A glutamate at the end of a helix, one turn beyond a phenylalanine, marked the site on L-dopachrome isomerase from Valvatida where a nanobody (VHH) of 117 residues was modelled. All structures here were computed, and every verdict came from a prediction of the interface, with no affinity measured.

Target sequence: MPILEIQTNLNADALPSDFCVKLVEMSASIFKRPKHAMLVALSTDERLYAGVDGTDPVFLMRVINADAFEDADENRQTIKALSDFLSGEIGVPEKSIRIILVNAPSTCVGISEGLLADVIQERQRASNTKPPSQE

Starting nanobody: QVQLQESGGGLVQAGGSLRLSCKASGINVSGGSFTWYRQAPGKERELVALILRKGITFTVDSVKGRFTISRDNVQNTVYLEMNNLKPEDTAVYYCNAWNARAARTYWGQGTQVTVSS

Structure prediction before any mutation:
């Protein structure tokens, strides 16, 4: 399950009321997951220090996904898509936006069915025994 | 003073096409992000497509390849070109604008799209 954690020193009113809705839809498409598998955690009005006087706007997004982000070419595309969205929705300079992609090993992720690593292994076994899909 | 007026809806048979227009007044379409939402009876409103201030576009997976969002800065209008329409596309379509500098959201009144099988 991808998790998008956002910390910003911007006030909540500086973002549209549907900011999280838009982010979920776009990120679900980027990660090829259903939108209900996305979790957005938005924290505004944070005490964040940046720039010469410590007052520059900051918009920090961490994207946490299991066994992910190992291909730099794919990561460039993901970061560009997220950065384009954020810069289009936020009234701050693009240099104020930081995106960090965080791999969470599936051996460290729990879901409703149990440990994600075990669930992935079981899905792979089931897929290998399924009949070929029809055209 | 800001107004968004949708038009171009109507009744169309499955497989057909429509182009929705969102005419803006009081703001420039180049200065904000615009989103098409739709709401079918008894369902929650859902995002369909958006165009960012920088001109980059996004469409949701259920309409990808069939719907295209665009804007015309001269006409001050945002469009939703809808092709290969399906009965599940039946909904009221709403235009939404977000102006980040003003921190303001604006909604249109909606236009009905009905796709018959």
């Amino acid at each position: 399950m991808p998790i998008l954690e956002i910390q910003t020193n911007l006030n909540a009113d500086a973002l549209p009321s549907d900011f999280c809705v838009k982010l979920v839809e776009m990120s679900a498409s980027i990660f090829k997951r259903p939108k209900h598998a996305m979790l957005v955690a938005l924290s505004t009005d944070e005490r964040l220090y940046a720039g010469v006087d410590g007052t520059d706007p900051v918009f920090l997004m961490r994207v946490i996904n299991a066994d992910a982000f190992e291909d730099a070419d794919e990561n460039r595309q993901t970061i560009k898509a997220l950065s384009d969205f954020l810069s289009g929705e936020i009234g701050v300079p693009e240099k104020s936006i930081r995106i960090i992609l965080v791999n969470a090993p599936s051996t460290c992720v729990g879901i409703s069915e149990g440990l994600l690593a075990d669930v992935i292994q079981e899905r792979q076994r089931a897929s290998n025994t399924k009949p070929p899909s029809q055209e | 003073q800001v107004q968004l007026q949708e038009s171009g809806g109507g009744l169309v048979q499955a497989g057909g096409s429509l182009r929705l227009s969102c005419k803006a007044s009081g703001i420039n379409v180049s200065g904000g992000s615009f989103t098409w939402y739709r709401q079918a009876p008894g369902k929650e409103r859902e995002l369909v497509a958006l165009i960012l201030r920088k001109g980059i576009t996004f469409t949701v997976d259920s309409v990808k390849g069939r719907f295209t969002i665009s804007r015309d800065n001269v006409q001050n209008t945002v469009y939703l070109e809808m092709n290969n329409l399906k009965p599940e596309d039946t909904a009221v379509y709403y235009c939404n604008a977000w102006n980040a500098r003003a921190a303001r959201t604006y909604w249109g009144q909606g236009t009905q799209v009905t796709v018959s099988s």

Numbering ran sequentially along each chain, with no antibody scheme. That glutamate was the target's E89, and the site spanned its helix (D84 to E89), another helix (K22 to S29) and the stretch from D13 to D18. Each mutant was made from the parent sequence, meaning the best design so far, and compared with it. Edited positions always belonged to the binder, and their contacts to the target.

The first mutant was W98Q, in CDR3. The tryptophan had packed against target A14, L15 and P16 and hydrogen-bonded to the backbone of E89. The mutant's predicted affinity was far lower than that of the parent sequence, and no reliable binding arrangement emerged. Glutamine can donate a hydrogen bond, but probably could not replace the broad nonpolar face of the ring.

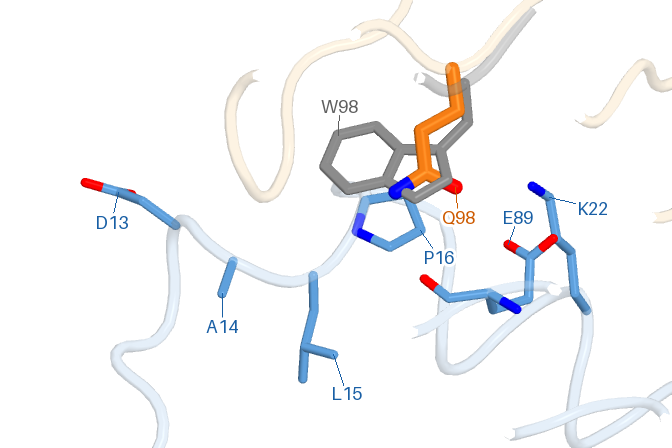
W98Q laid onto the parent's pose near A14, L15, P16 and E89, with the old side chain gray, the new one orange and target residues blue. Only one of the repeated predictions is pictured each time, with dashes for its possible hydrogen bonds; the discussion ignores those that don't recur across predictions.

L52T+R101A changed a CDR2 leucine that lay against target F85, G88 and E89, and a CDR3 arginine with no consistent contact. Predicted recognition of the target was better, and this mutant became the parent sequence. T52 kept F85 and G88, while A101 made no lasting contact. A compact side chain may have fitted the helix better, but the two edits were never tested apart.

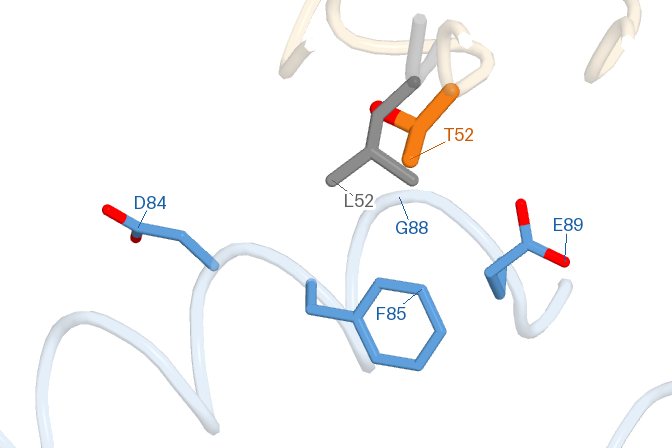
L52T beside target F85, G88 and E89.

K54H replaced a CDR2 lysine that rested on target S87 and formed a salt bridge with E94. The mutant likely ranked below the parent sequence as a binder. Histidine only grazed D84, S87 and G88. Being shorter and mostly uncharged, it was presumably a poor partner for E94.

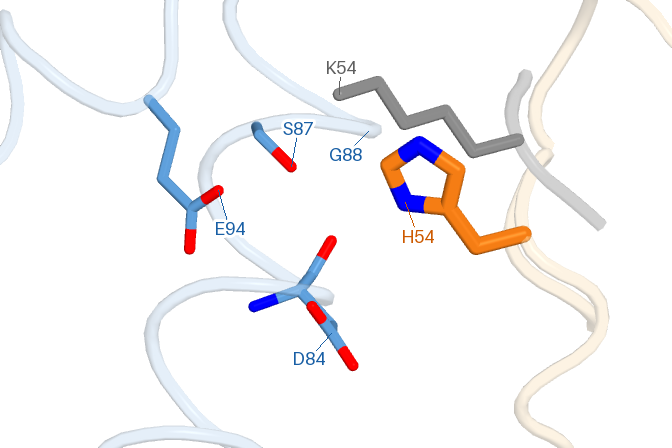
K54H with target D84, S87, G88 and E94.

W98V put a small, branched residue where tryptophan had met target A14, L15, P16 and the E89 backbone. Predicted affinity fell steeply, and the complex could not be modelled with confidence. Hydrophobicity alone seemed insufficient, since valine has neither the reach of the indole ring nor its hydrogen-bond donor.

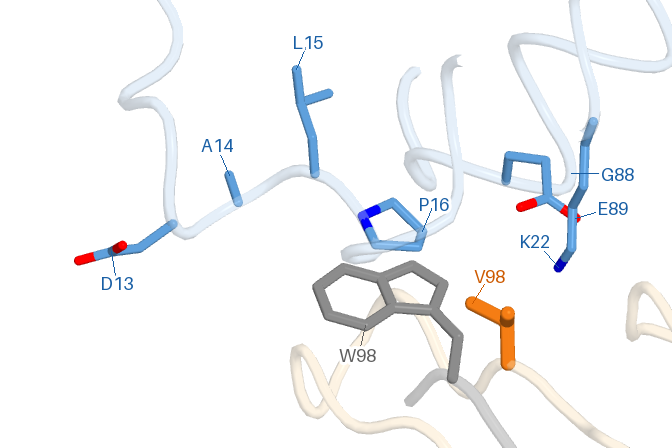
W98V with target A14, L15, P16 and E89.

K54Y exchanged the lysine that contacted target S87 and E94 for an aromatic residue. Predicted affinity was lower than the parent's. Tyrosine packed against S87 and G88 without a salt bridge. Elsewhere, binder R53 lost its hydrogen bond to the S87 backbone, and binder D61 gained one to S29. As with histidine, the missing positive charge was a plausible cause.

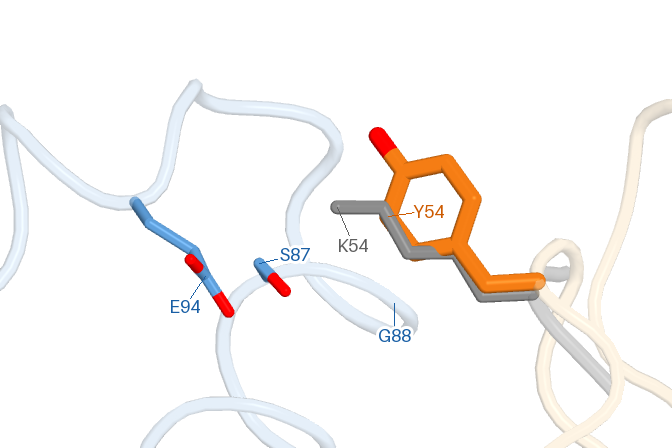
K54Y near target S87, G88 and E94.

T52S removed a methyl group from the threonine that sat against target F85 and G88. Modelled recognition of the target was poorer. Serine lost that packing and merely brushed E89, suggesting that the position needed some nonpolar bulk.

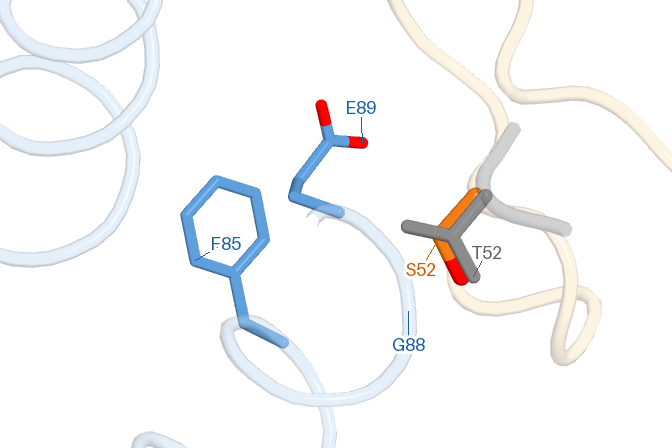
T52S alongside target F85, G88 and E89.

L50H+F58Y altered CDR2 where leucine had touched target K22 and phenylalanine had covered E25, M26 and S29. The mutant was predicted to rank below the parent sequence. Both new residues kept the packing, while H50 added a hydrogen bond to E89 and Y58 bonded to the side chain and backbone of E25. These bonds may not have repaid the cost of stripping water from polar groups, though neither edit could be blamed individually.

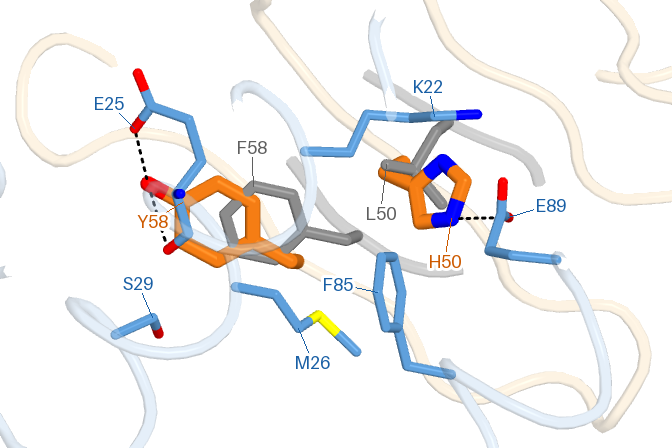
L50H+F58Y among target K22, E25, M26, S29 and E89.

A103V enlarged a CDR3 alanine that just reached target D13 and A14. Predicted affinity fell. Valine touched the same residues just as lightly, so the contacts left the decline unexplained.

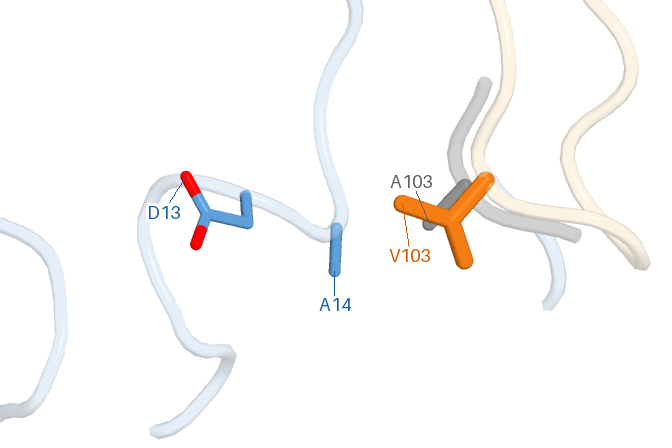
A103V next to target D13 and A14.

T105S trimmed a CDR3 threonine that had no regular contact with the target. Computed affinity was lower than the parent's. Serine made no regular contact either, and the interface offered no explanation.

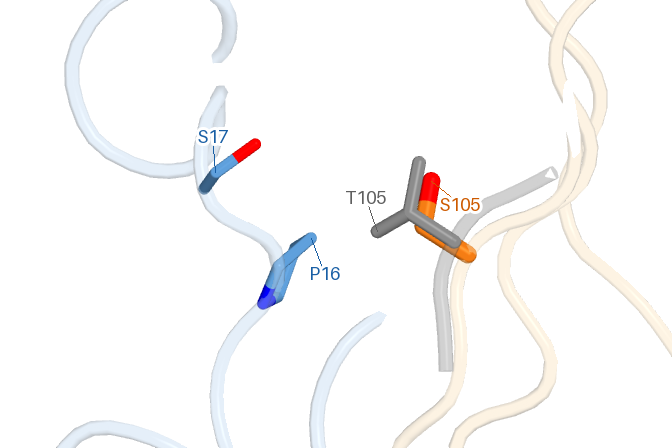
T105S with target P16 and S17.

S33T added a methyl group to the CDR1 serine that hydrogen-bonded to target E89. Predicted recognition was poorer. The bond survived, so any cost may have come from fitting a branched side chain there.

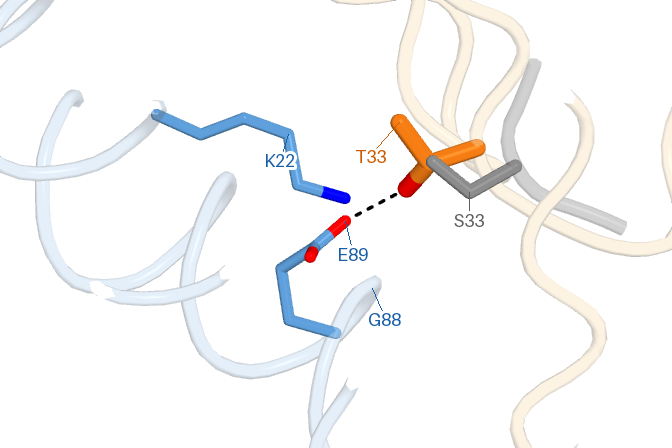
S33T near target K22, G88 and E89.

F58L+A103V replaced the phenylalanine on target E25, M26 and S29, along with the alanine at the edge of D13 and A14. This mutant likely ranked alongside the parent sequence as a binder and was not carried forward. L58 retained E25 and M26 but lost S29, and V103 remained marginal. Because A103V alone had fared worse, leucine seemed at least an adequate substitute at 58.

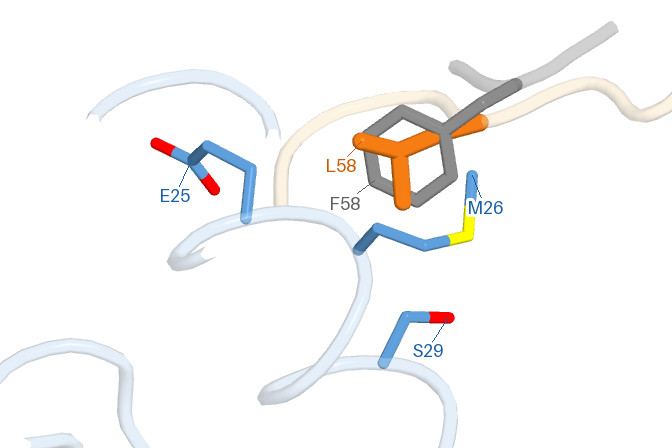
F58L with target E25, M26 and S29.

T105I placed a larger, nonpolar residue where threonine had made no lasting target contact. Predicted affinity dropped. Isoleucine skimmed P16, S17 and D18, while binder T35 gained packing on K22 and binder N96 a hydrogen bond to D18. The added contacts did not account for the result. With serine also faring worse, threonine may have suited the nanobody's own structure.

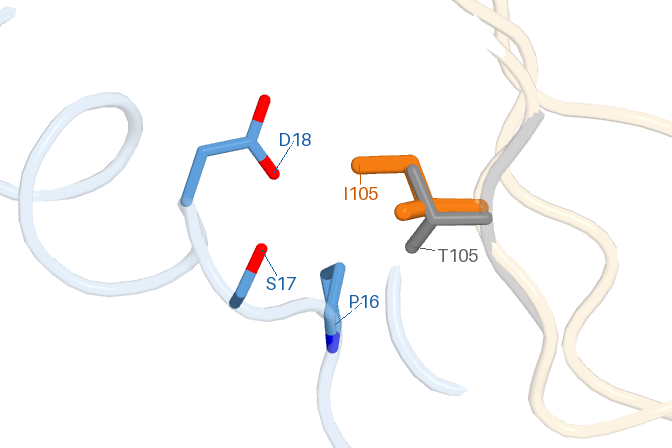
T105I beside target P16, S17 and D18.

A103K put a long, positive side chain in place of the alanine that grazed target D13 and A14. Predicted affinity was similar to that of the parent sequence, which was retained. Lysine packed against both residues and formed a salt bridge with D13. At the rim of an interface, competition from water can leave such a pair worth little.

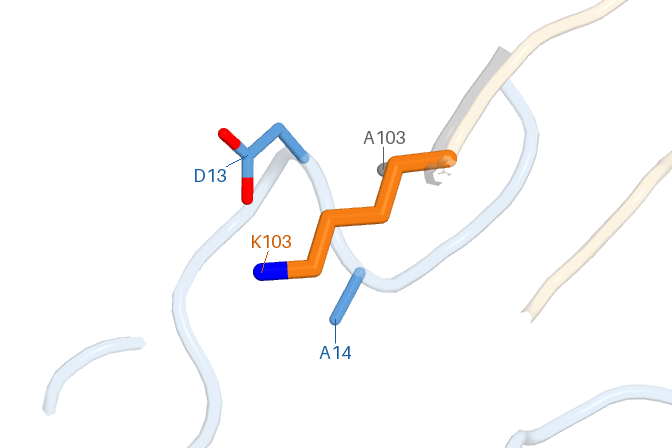
A103K with target D13 and A14.

F58D swapped the ring lying across target E25, M26 and S29 for an acid. Modelled recognition was poorer. Aspartate hydrogen-bonded to S29 and binder L50 picked up M26, but the new negative charge sat close to E25. Repulsion and the loss of nonpolar cover probably outweighed those gains.

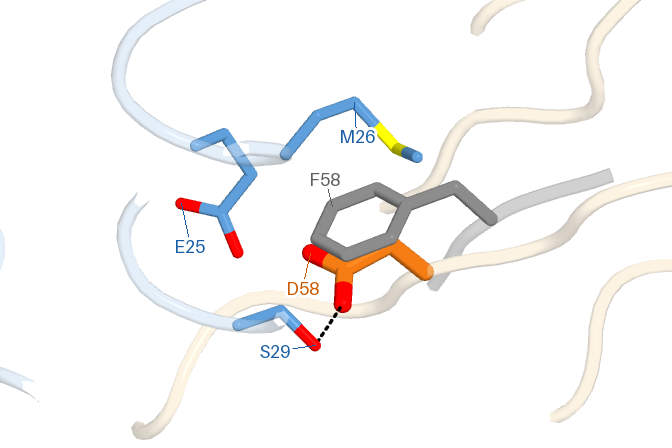
F58D near target E25, M26 and S29.

W98K+A103V changed the tryptophan on target A14, L15, P16 and the E89 backbone, plus the alanine near D13 and A14. The mutant was predicted to rank far below the parent sequence, and its placement on the target was uncertain. A103V alone had left the complex recognizable, so losing the tryptophan was the likelier cause.

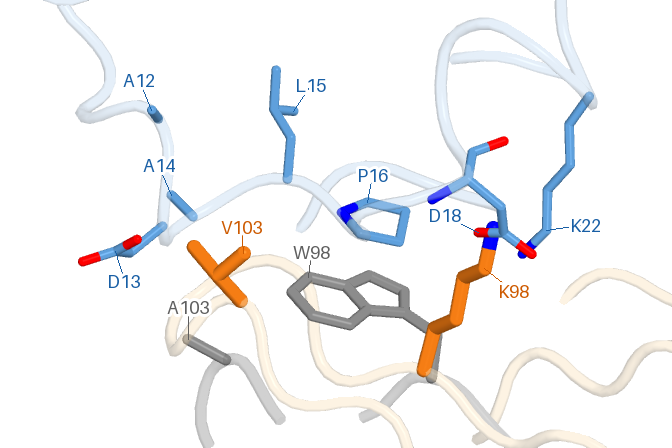
W98K+A103V laid onto the parent's pose near target D13, A14, L15 and P16.

K54Y+W98R removed both the lysine that paired with target E94 and the tryptophan that bridged the A14 to P16 stretch and E89. Predicted affinity fell sharply, with no dependable model of the complex. K54Y alone had been less damaging, which suggested that arginine, though large and able to donate hydrogen bonds, could not stand in for the indole.

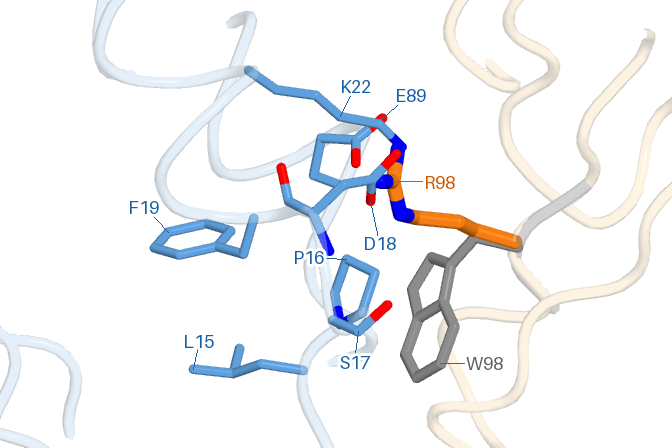
W98R laid onto the parent's pose near target L15, P16, D18 and E89.

I56F enlarged a CDR2 isoleucine that had packed only against target D84. Predicted affinity was higher, and this mutant became the parent sequence. Phenylalanine kept D84 and also reached M26, A81 and F85. Binder S33 gained a hydrogen bond to the G88 backbone, and binder D61 one to S29. The ring probably helped by covering a nonpolar patch between the helices.

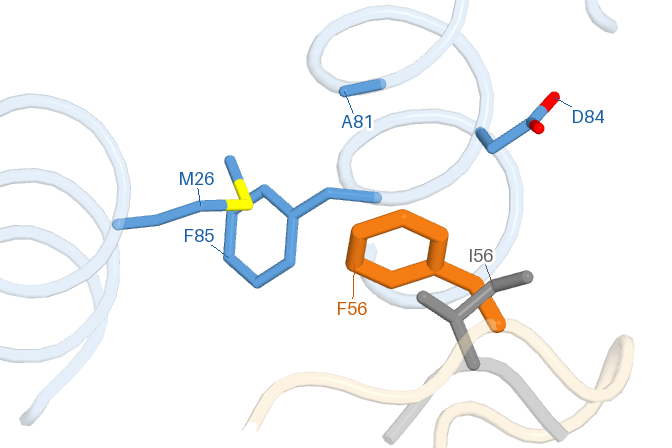
I56F among target M26, A81, D84 and F85.

T52Y introduced a large ring where threonine lay against target F85 and G88. Predicted recognition was far poorer. Tyrosine kept both contacts and added packing and a hydrogen bond with E89, but binder L50 lost F85, and binder R53 and K54 lost their packing on G88. The ring probably propped CDR2 away from the helix, where a glycine otherwise allowed a close approach.

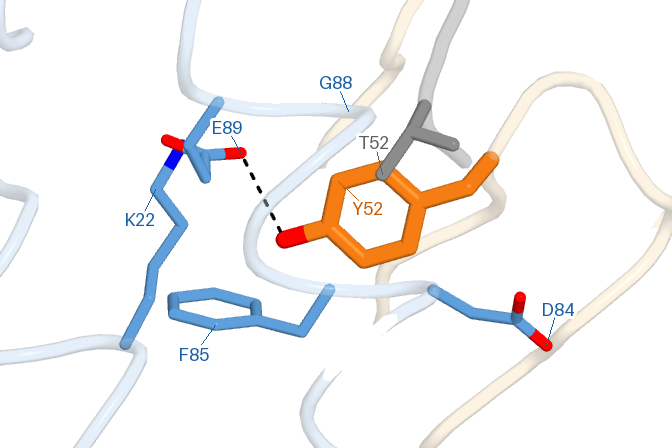
T52Y with target F85, G88 and E89.

The best design overall was L52T+I56F+R101A. It was predicted to bind far better than the starting nanobody, and its interface was modelled with confidence.

Final nanobody: QVQLQESGGGLVQAGGSLRLSCKASGINVSGGSFTWYRQAPGKERELVALITRKGFTFTVDSVKGRFTISRDNVQNTVYLEMNNLKPEDTAVYYCNAWNAAAARTYWGQGTQVTVSS

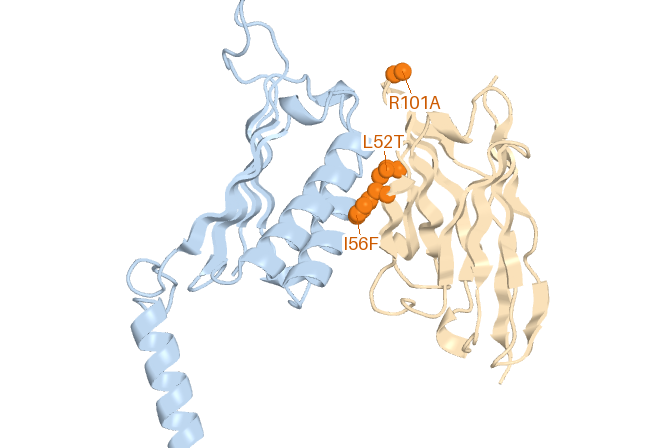
The final complex, with the target pale blue, the binder pale orange and side chains that differ from the start shown as orange spheres.

Above all, the predictions favored tryptophan at binder position 98, spanning target A14 to P16 and the E89 backbone. In CDR2 they favored phenylalanine at 56 over M26, A81 and F85, a hydrophobic residue at 58 over E25 and M26, and a compact threonine at 52 against F85 and G88. Serine was preferred at 33, bonding to E89, and lysine at 54, although its salt bridge to E94 was absent from the final model. Binder L47 and L50 against K22, and hydrogen bonds from Y37, R53 and D61, completed the interface, though none of these residues was varied alone.

The predictions weighed against replacing W98, against either a bulky ring or a serine at 52, and against an acid facing E25. Edits at 103 and 105 brought no gain. Extra hydrogen bonds or salt bridges did not by themselves ensure better predicted binding, and the clearest gain from a single edit came from covering nonpolar target surface with a side chain that fitted it.